The target is a cutinase from Fusarium, a fungal enzyme that breaks down the cutin coating of plants. The site is a largely hydrophobic strand with helices on either side, and the starting minibinder lays a strand and a helix of its own against it.

Target sequence: MCDPYKPSQTEGVRALTEVVQQYVARCPRTKMIILGFSQGAHIIADVMCGASSVGFPATNPQPLNITNKIAAIVLMGDPSTTKGQAFHVGSSKGDGIFPHQKPNRCHYVSGKAVSFCDVGDPFCEAGGHDLSTHMRYVSAAYGQMATDFAVSMFHLA

Starting binder: MTRRERDRARVRALRERDRARGNRPFVWPLDPDDDSELVIILWGASDDQLETLLELAALVRRRFRR

Co-folded model of the target and the binder:
Amino acid sequence: MCDPYKPSQTEGVRALTEVVQQYVARCPRTKMIILGFSQGAHIIADVMCGASSVGFPATNPQPLNITNKIAAIVLMGDPSTTKGQAFHVGSSKGDGIFPHQKPNRCHYVSGKAVSFCDVGDPFCEAGGHDLSTHMRYVSAAYGQMATDFAVSMFHLA
Amino acid sequence: MTRRERDRARVRALRERDRARGNRPFVWPLDPDDDSELVIILWGASDDQLETLLELAALVRRRFRR
């Protein structure tokens, strides 16, 4: 395989799973806010919802005892963005370039997640060709929206 | 050394490690034995992606330090 993205994705999913599980075990009073951009957002989505994109090894979503320690998940430009997800924010209404084939496995985190994707983003919107959209989420109003969301979700947790 | 200065040094060390190992998470604060109510976990695969996330993480963290 000459495409480094797939091995990097698989290793990222393994590494983040280990970090999250170890943090829950070692620091039981601590809540996590998890922030991801681009491939990092894809990794977080795979860990929390289970990997099911075509061409990637399948994995299971994280169980409730892990997701209970997550206060908020913020995803920006996620290539695994899948049409119909309730936690989507932004102008794009379609799939990313690596949509999940089993998109209904986010239920433990959907109430505490937000995923930003705007039209033209070449990764979270299949067919997009405007890389500047992909690079602007934090400096757009979305940086402040994500911050307000994460703070609100931490206080509810 | 201030907490902010320690955090910047740890972030720099993690970025250098992440370049050597590829796509790894950054955990803020970096001391898992610290009895903190909150940890922020960042994931970016490149320096540009991580800098974007560090801007966002700084906004979020500032809200909790006040």
């Amino acid at each position: 395989m000459c495409d480094p993205y797939k091995p990097s994705q698989t290793e990222g999913v393994r590494a983040l799973t280990e970090v999250v599980q170890q943090y829950v075990a070692r620091c039981p009073r601590t809540k996590m806010i998890i922030l991801g951009f681009s491939q990092g957002a894809h990794i977080i989505a795979d860990v929390m919802c289970g990997a099911s994109s075509v061409g990637f090894p399948a994995t299971n979503p994280q169980p409730l005892n892990i997701t209970n320690k997550i206060a908020a998940i913020v995803l920006m430009g996620d290539p695994s963005t899948t049409k119909g997800q309730a936690f989507h924010v932004g102008s794009s209404k379609g799939d990313g370039i690596f949509p999940h084939q089993k998109p209904n496995r986010c239920h433990y985190v959907s109430g505490k997640a937000v995923s930003f994707c705007d039209v033209g983003d070449p990764f979270c919107e299949a067919g997009g060709h405007d890389l500047s959209t992909h690079m602007r989420y934090v400096s757009a109003a979305y940086g402040q929206m994500a911050t307000d969301f994460a703070v609100s979700m931490f206080h509810l947790a | 050394m201030t907490r902010r200065e320690r955090d910047r040094a740890r972030v720099r060390a993690l970025r250098e490690r992440d370049r050597a190992r590829g796509n790894r998470p950054f955990v803020w604060p970096l001391d898992p034995d610290d009895d903190s109510e909150l940890v922020i976990i960042l994931w970016g695969a490149s320096d540009d992606q991580l800098e974007t996330l560090l801007e966002l993480a700084a906004l979020v963290r500032r809200r909790f330090r006040r």

All structures and binding outcomes here are computed predictions, and none has been measured. Each variant is built on and compared with the baseline, the best design so far, which changes only when a variant improves on it. Residues belong to the binder unless identified as the target's.

Does I41→W/L42→S/R63→Y/F64→R sacrifice binding strength? I41 and L42 lie along the target strand, R63 forms a salt bridge with target D148, and F64 rests on target I33, V151 and F154. Yes, predicted strength is sacrificed, and no reliable pose emerges. Lost hydrophobic packing and the missing salt bridge are both plausible causes.

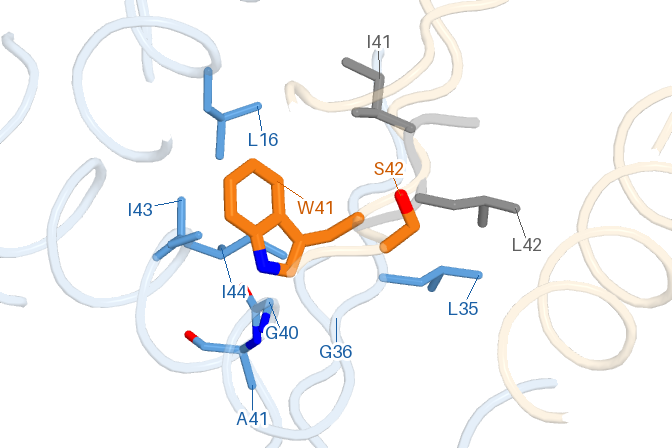
I41→W/L42→S laid onto the baseline pose near target L16, L35 and I43, with old side chains gray, new ones orange and target residues blue. Each close-up shows one of several predicted models, with close polar atoms joined by dashes; the discussion ignores those that don't recur across predictions.

How does P25→L/L42→I/L53→I/A57→K affect the favourability of binding? P25 touches target V19, and the other three lie at or near target L35. Predicted favourability is essentially unaffected. The pose shifts: I42 reaches target L16, G40 and I43, while I53 keeps only target F37. Gains and losses seem to cancel.

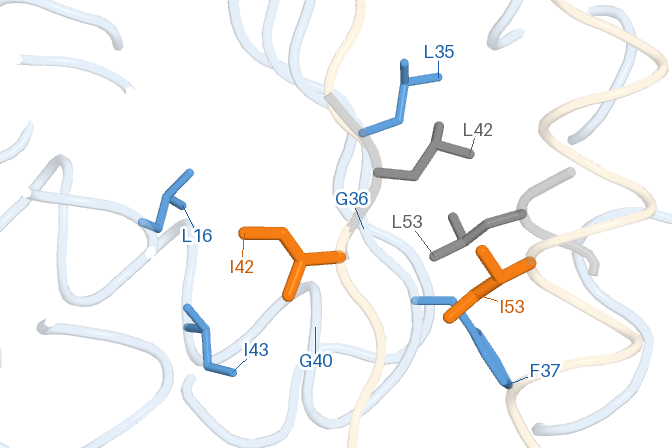
L42→I/L53→I among target L16, L35, F37 and I43.

Is P25→R/P32→F/L42→V/F64→H a neutral change? P25 meets target V19, L42 target L35, and F64 target I33, V151 and F154, while P32 has no lasting partner. Yes, it is predicted to be neutral. R25 loses contact, V42 only grazes target L35, and H64 retains target F154, suggesting that some of this packing is dispensable.

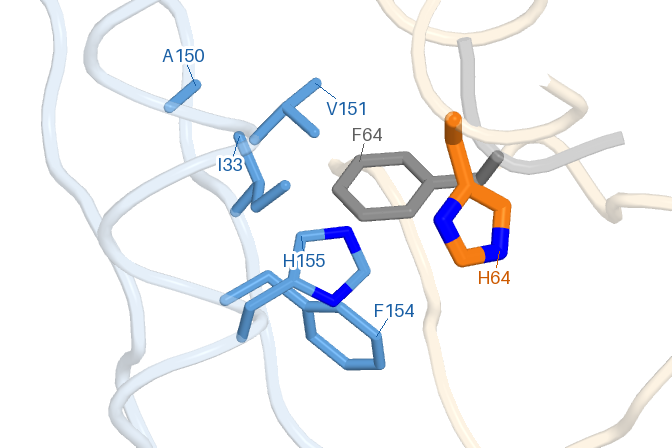
F64→H beside target I33, V151 and F154.

Does R24→H/P32→Y/D33→E/I41→W affect how well the binder binds? Only I41 has stable contacts, packing against target M32 and I34 and pairing with the target backbone. It doesn't appear to, as modelled. W41 moves onto target L16 and keeps its backbone bond to target L35, so a shift in pose apparently accommodates the large ring.

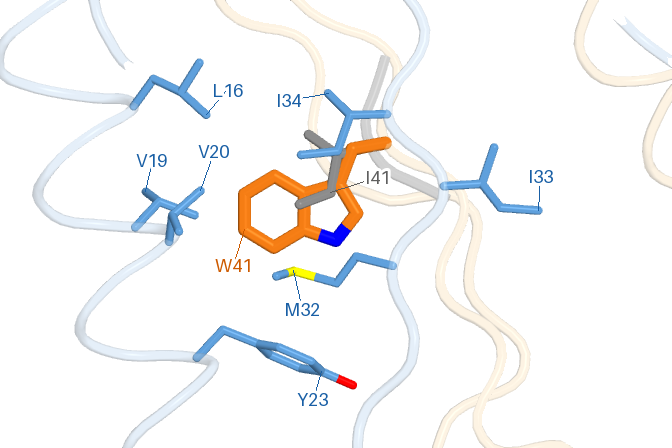
I41→W near target L16, M32 and I34.

Is D33→G/L59→F/V60→I/R63→K a gain, a loss or neutral? D33 makes no lasting contact, L59 and V60 touch target T147, and R63 pairs with target D148. The prediction is neutral. K63 keeps the salt bridge, F59 stays on target T147, and I60 adds target L35. Conserving the chemistry probably conserves the interface.

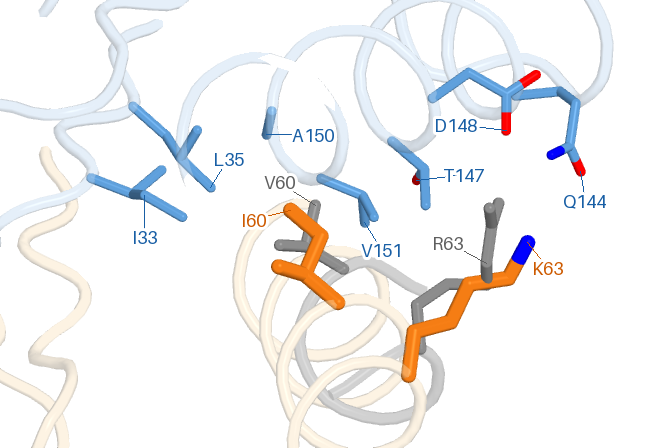
V60→I/R63→K facing target L35, T147 and D148.

Does L38→I/L59→V cost binding strength? L38 sits against target I33 and F154, and L59 against target T147. Yes, predicted binding weakens, with no dependable pose. Both replacements are hydrophobic but branch close to the backbone, which might spoil the fit at 38 or strain the helix at 59.

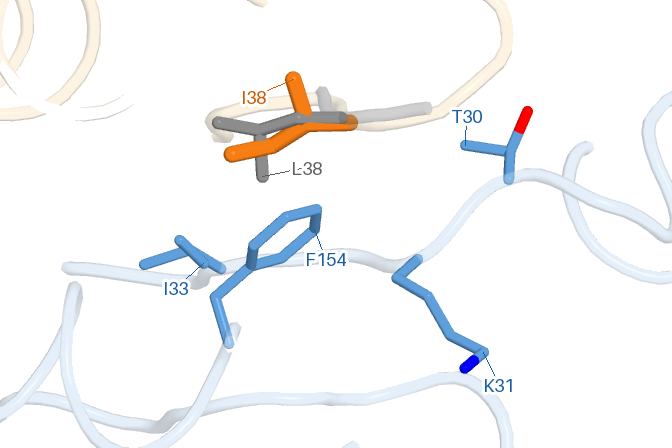
L38→I near target I33 and F154.

What happens to the favourability of binding with I40→Y/I41→Q? I40 contacts target L35, and I41 packs against target M32 and I34. It is computed to stay about level. Y40 remains on target L35, while Q41 moves to target G40 and I43 and loses its backbone pairing. The shifted pose brings other contacts, including P25 on target L16, that may compensate.

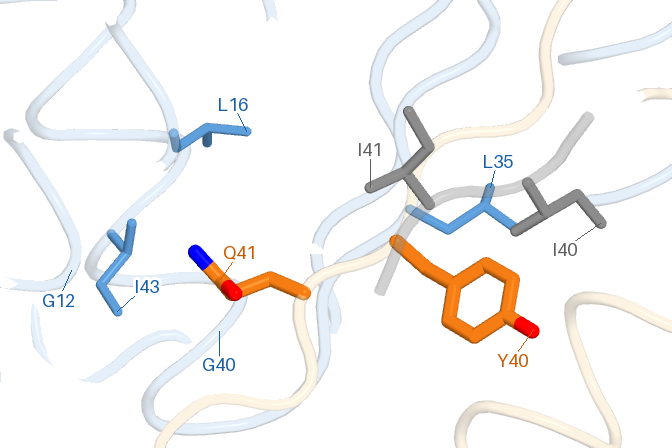
I40→Y/I41→Q near target L35, G40 and I43, with the old binder laid onto the new pose.

Is V39→E/L56→H neutral for binding? V39 nestles against target Y23, T30 and M32, and L56 against target L35, M76, V138 and G143. No, it is predicted to be severely detrimental, and the pose becomes uncertain. Burying polar groups in these largely hydrophobic patches is probably costly, though either substitution could dominate.

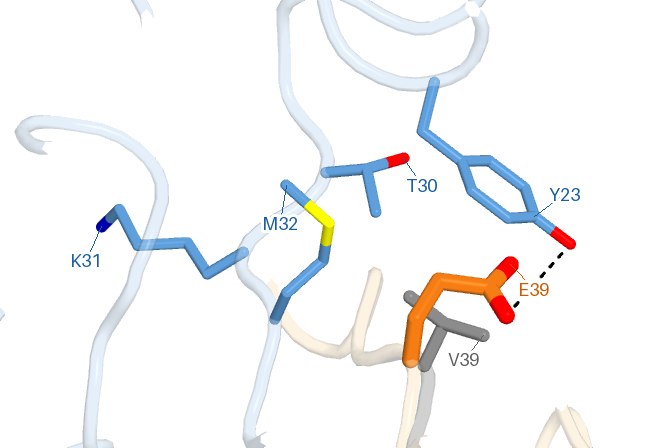
V39→E beside target Y23, T30 and M32.

Does W43→S/A45→M make a difference to binding? W43 fills a pocket lined by target G12, A15, L16, G40, I43 and I44, while A45 just brushes target Q39. It seems to: predicted binding improves, and this variant becomes the baseline. S43 hydrogen-bonds to the backbone of target G40, and M45 packs against target S8 and Q39. These gains may outweigh the lost ring, or tryptophan may have been an awkward fit.

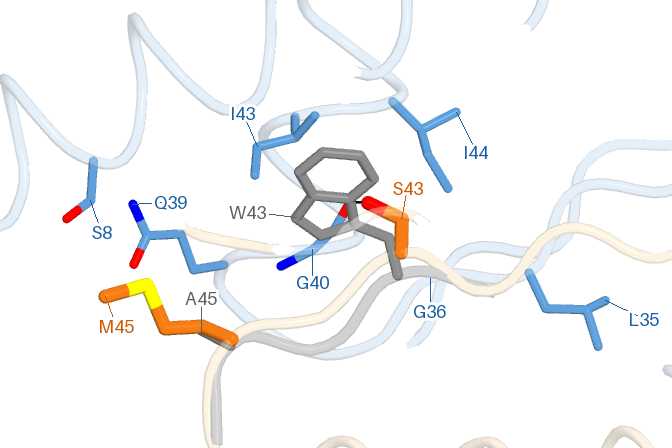
W43→S/A45→M among target S8, Q39, G40 and I44.

Should E37→N/M45→K/D48→K/Q49→N count as gain, loss or neutral? E37 pairs through its backbone with target K31, M45 touches target S8 and Q39, Q49 touches target F37 and S38, and D48 has no regular partner. It is a predicted loss. N37 trades its pairing for contact with target F154, K45 makes only glancing contact, and N49 loses target S38. These small losses probably add up.

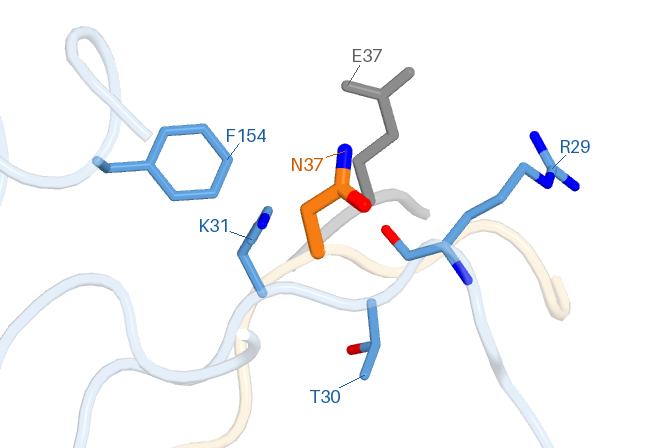
E37→N near target K31 and F154.

Does R24→Q/T52→I give up binding strength? R24 skims target E11, and T52 lies on target F37 and V138. No, predicted strength is preserved. Q24 skims target A15 instead, and I52 keeps the same partners, so extra hydrophobicity at 52 seems to add little.

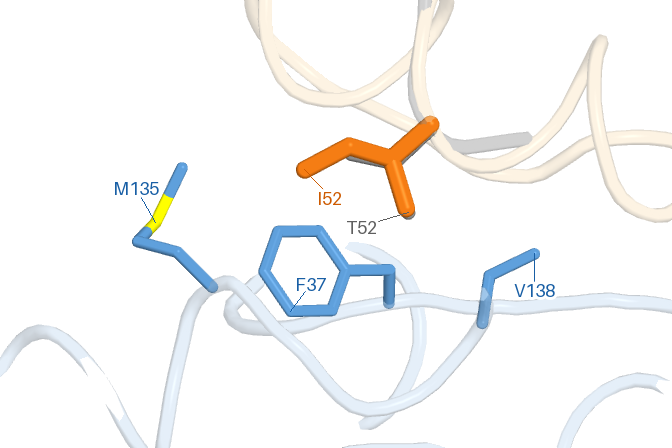
T52→I against target F37 and V138.

How does the favourability of binding respond to E55→A/F64→A? E55 grazes target V138, and F64 covers target V151 and F154. The prediction hardly moves. A55 loses contact, but A64 still touches target F154 and its backbone hydrogen-bonds to target H155. An aromatic ring appears unnecessary here.

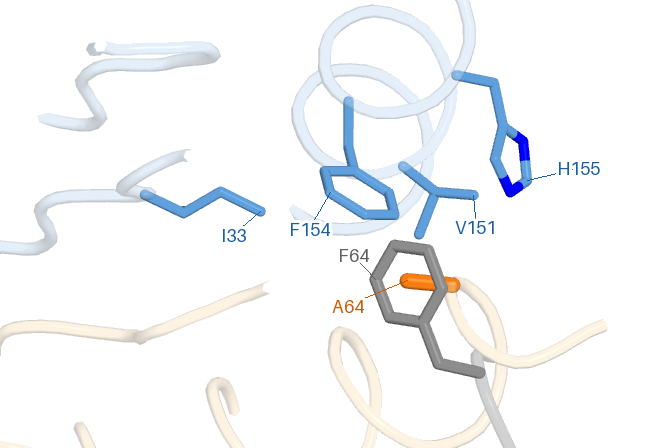
F64→A near target V151, F154 and H155.

Is I41→V/T52→D/R63→L/F64→I a neutral change? I41 packs against target M32 and I34, T52 against target F37 and V138, and F64 against target V151 and F154, while R63 pairs with target D148. No, it is predicted to be detrimental. I64 keeps its partners, but V41 loses its packing, D52 leaves target F37, and L63 cannot form the salt bridge. Any of these losses could contribute.

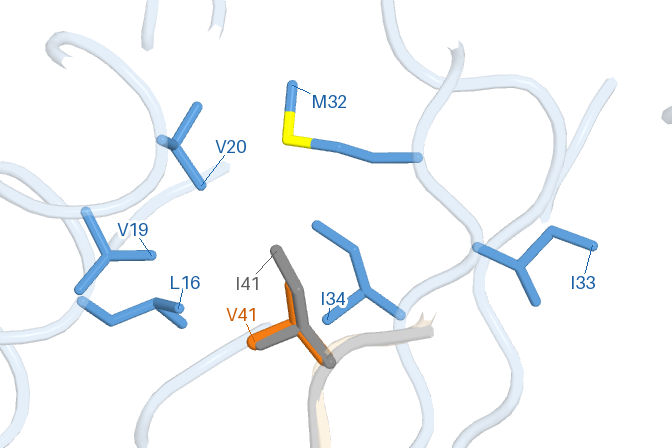
I41→V near target M32 and I34.

Does R19→K/R24→Q/I40→V/L50→F affect binding? R24 lightly touches target E11, I40 packs against target L35, and the other two have no lasting contact. It seems to: predicted binding improves, making this the baseline. Q24 hydrogen-bonds to target E11, while K19 and F50 stay clear of the target.

The binder strand also slips by one residue. V40 takes over from I41, packing against target M32 and I34 and pairing with target I33 and L35. L38 now meets target Y23, and L42 occupies part of the pocket that once held W43. This register plausibly fits better, although no single substitution can be credited.

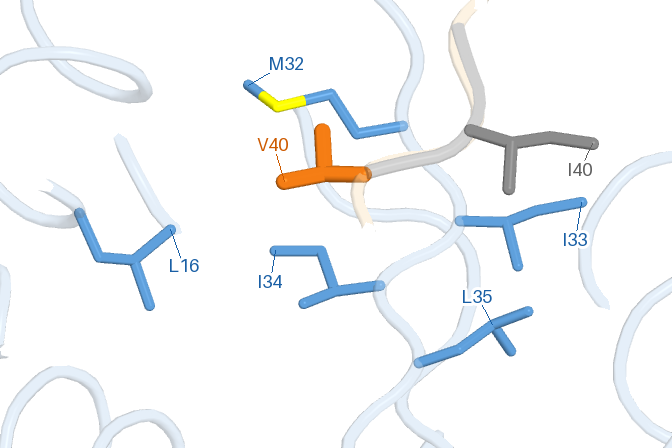
I40→V against target M32, I33, I34 and L35.

Is V27→P/E55→D a gain, a loss or neutral? V27 rests on target Y23, and E55 is marginally in contact with target V138. It is a loss in the prediction. D55 changes little, but P27 moves to target L16, Q24 loses its bond to target E11, and E37 and L38 return to their earlier partners. Proline, which lacks a backbone NH, may disturb its strand and undo the new register.

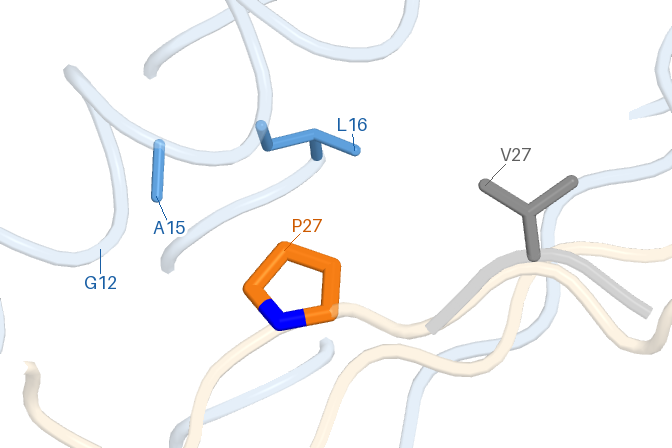
V27→P near target A15 and L16, with the old binder laid onto the new pose.

Does Q49→E/L59→R sacrifice binding strength? Q49 packs against target F37 and M135 and hydrogen-bonds to target S38, while L59 skims target V138, G143 and T147. No, predicted strength holds. E49 keeps the same interactions, probably because it matches glutamine's shape, and R59 hydrogen-bonds to the backbone of target V138 without evident benefit.

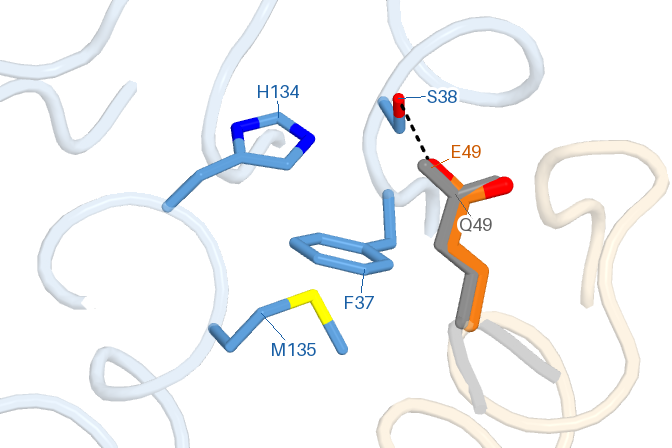
Q49→E beside target F37, S38 and M135.

How is the favourability of binding affected by S36→L/R63→Q? S36 touches target R29 and pairs with the backbone of target K31, and R63 bridges to target D148. It is predicted to fall sharply, leaving no trustworthy pose. Leucine may crowd the entry to the paired strand, and glutamine lacks the charge for a salt bridge.

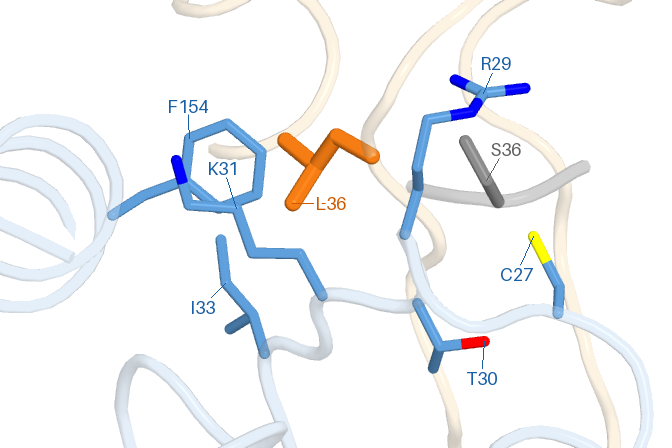
S36→L laid onto the baseline pose near target R29 and K31.

Is V39→M/I41→K/L42→M/Q49→N neutral for binding? V39 and I41 flank target L35, L42 sits among target L16, G40, I43 and I44, and Q49 hydrogen-bonds to target S38. No, the predicted harm is large. M42 loses contact, K41 moves toward the pocket, M39 turns to target Y23, and N49 keeps only target F37. The strand seems to slip again, placing a charge in hydrophobic surroundings.

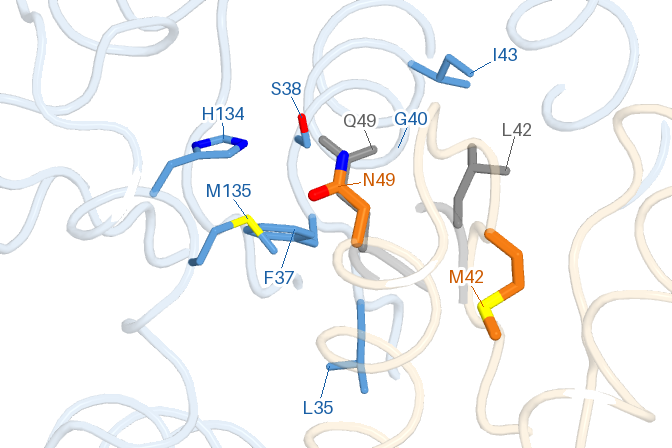
L42→M/Q49→N near target F37, S38, G40 and I43.

Does E37→D/V40→A/M45→L/F64→D affect binding? E37 touches target F154, V40 packs against target M32 and I34, M45 grazes target S8 and Q39, and F64 covers target I33, V151 and F154. It seems to: predicted binding weakens greatly, and no convincing pose is found. Alanine may underfill the central site, and aspartate is probably unwelcome on the hydrophobic patch at 64.

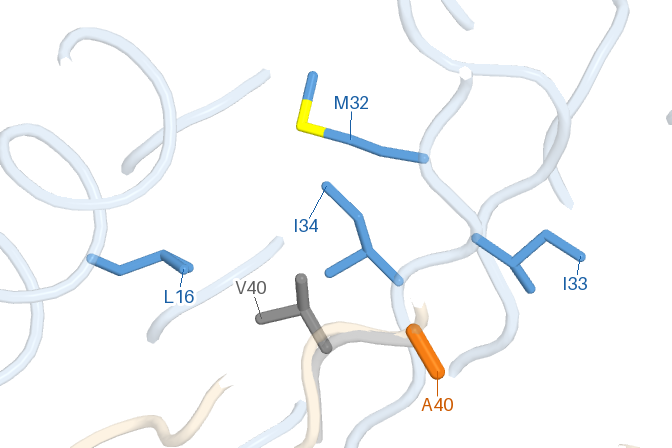
V40→A near target M32 and I34.

The best design overall carries W43→S/A45→M and R19→K/R24→Q/I40→V/L50→F. It has a confidently modelled interface and is predicted to bind far better than the starting binder.

Final binder: MTRRERDRARVRALRERDKARGNQPFVWPLDPDDDSELVVILSGMSDDQFETLLELAALVRRRFRR

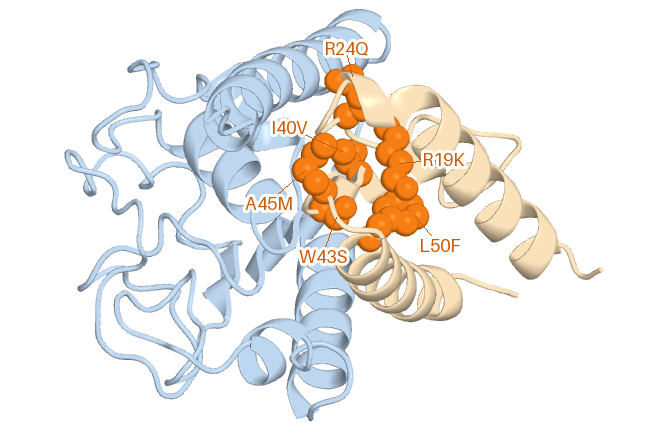
The final complex, with the target pale blue, the binder pale orange and side chains that differ from the start as orange spheres.

The predictions favor a binder strand that pairs its backbone with target K31, I33, L35 and F37. In the best register, aliphatic side chains carry it: L38 against target Y23 and M32, V40 against target M32 and I34, and L42 in the pocket by target L16 and I43. V39 and I41 cover target L35, with small serines at 36 and 43. Nearby, P25 and V27 add packing, and Q24 hydrogen-bonds to target E11.

On the helix, they favor glutamine or glutamate at 49 to reach target S38, hydrophobic residues at 53, 56 and 60, and arginine or lysine at 63 opposite target D148. Positions 52, 59 and 64 allow some variety.

The features to avoid are inferred from combined substitutions. Predicted binding suffers in variants with charges on the hydrophobic faces at 39, 41 or 64, histidine at 56, proline at 27, leucine at 36, a shortened side chain at 49, alanine at 40, or no positive charge at 63.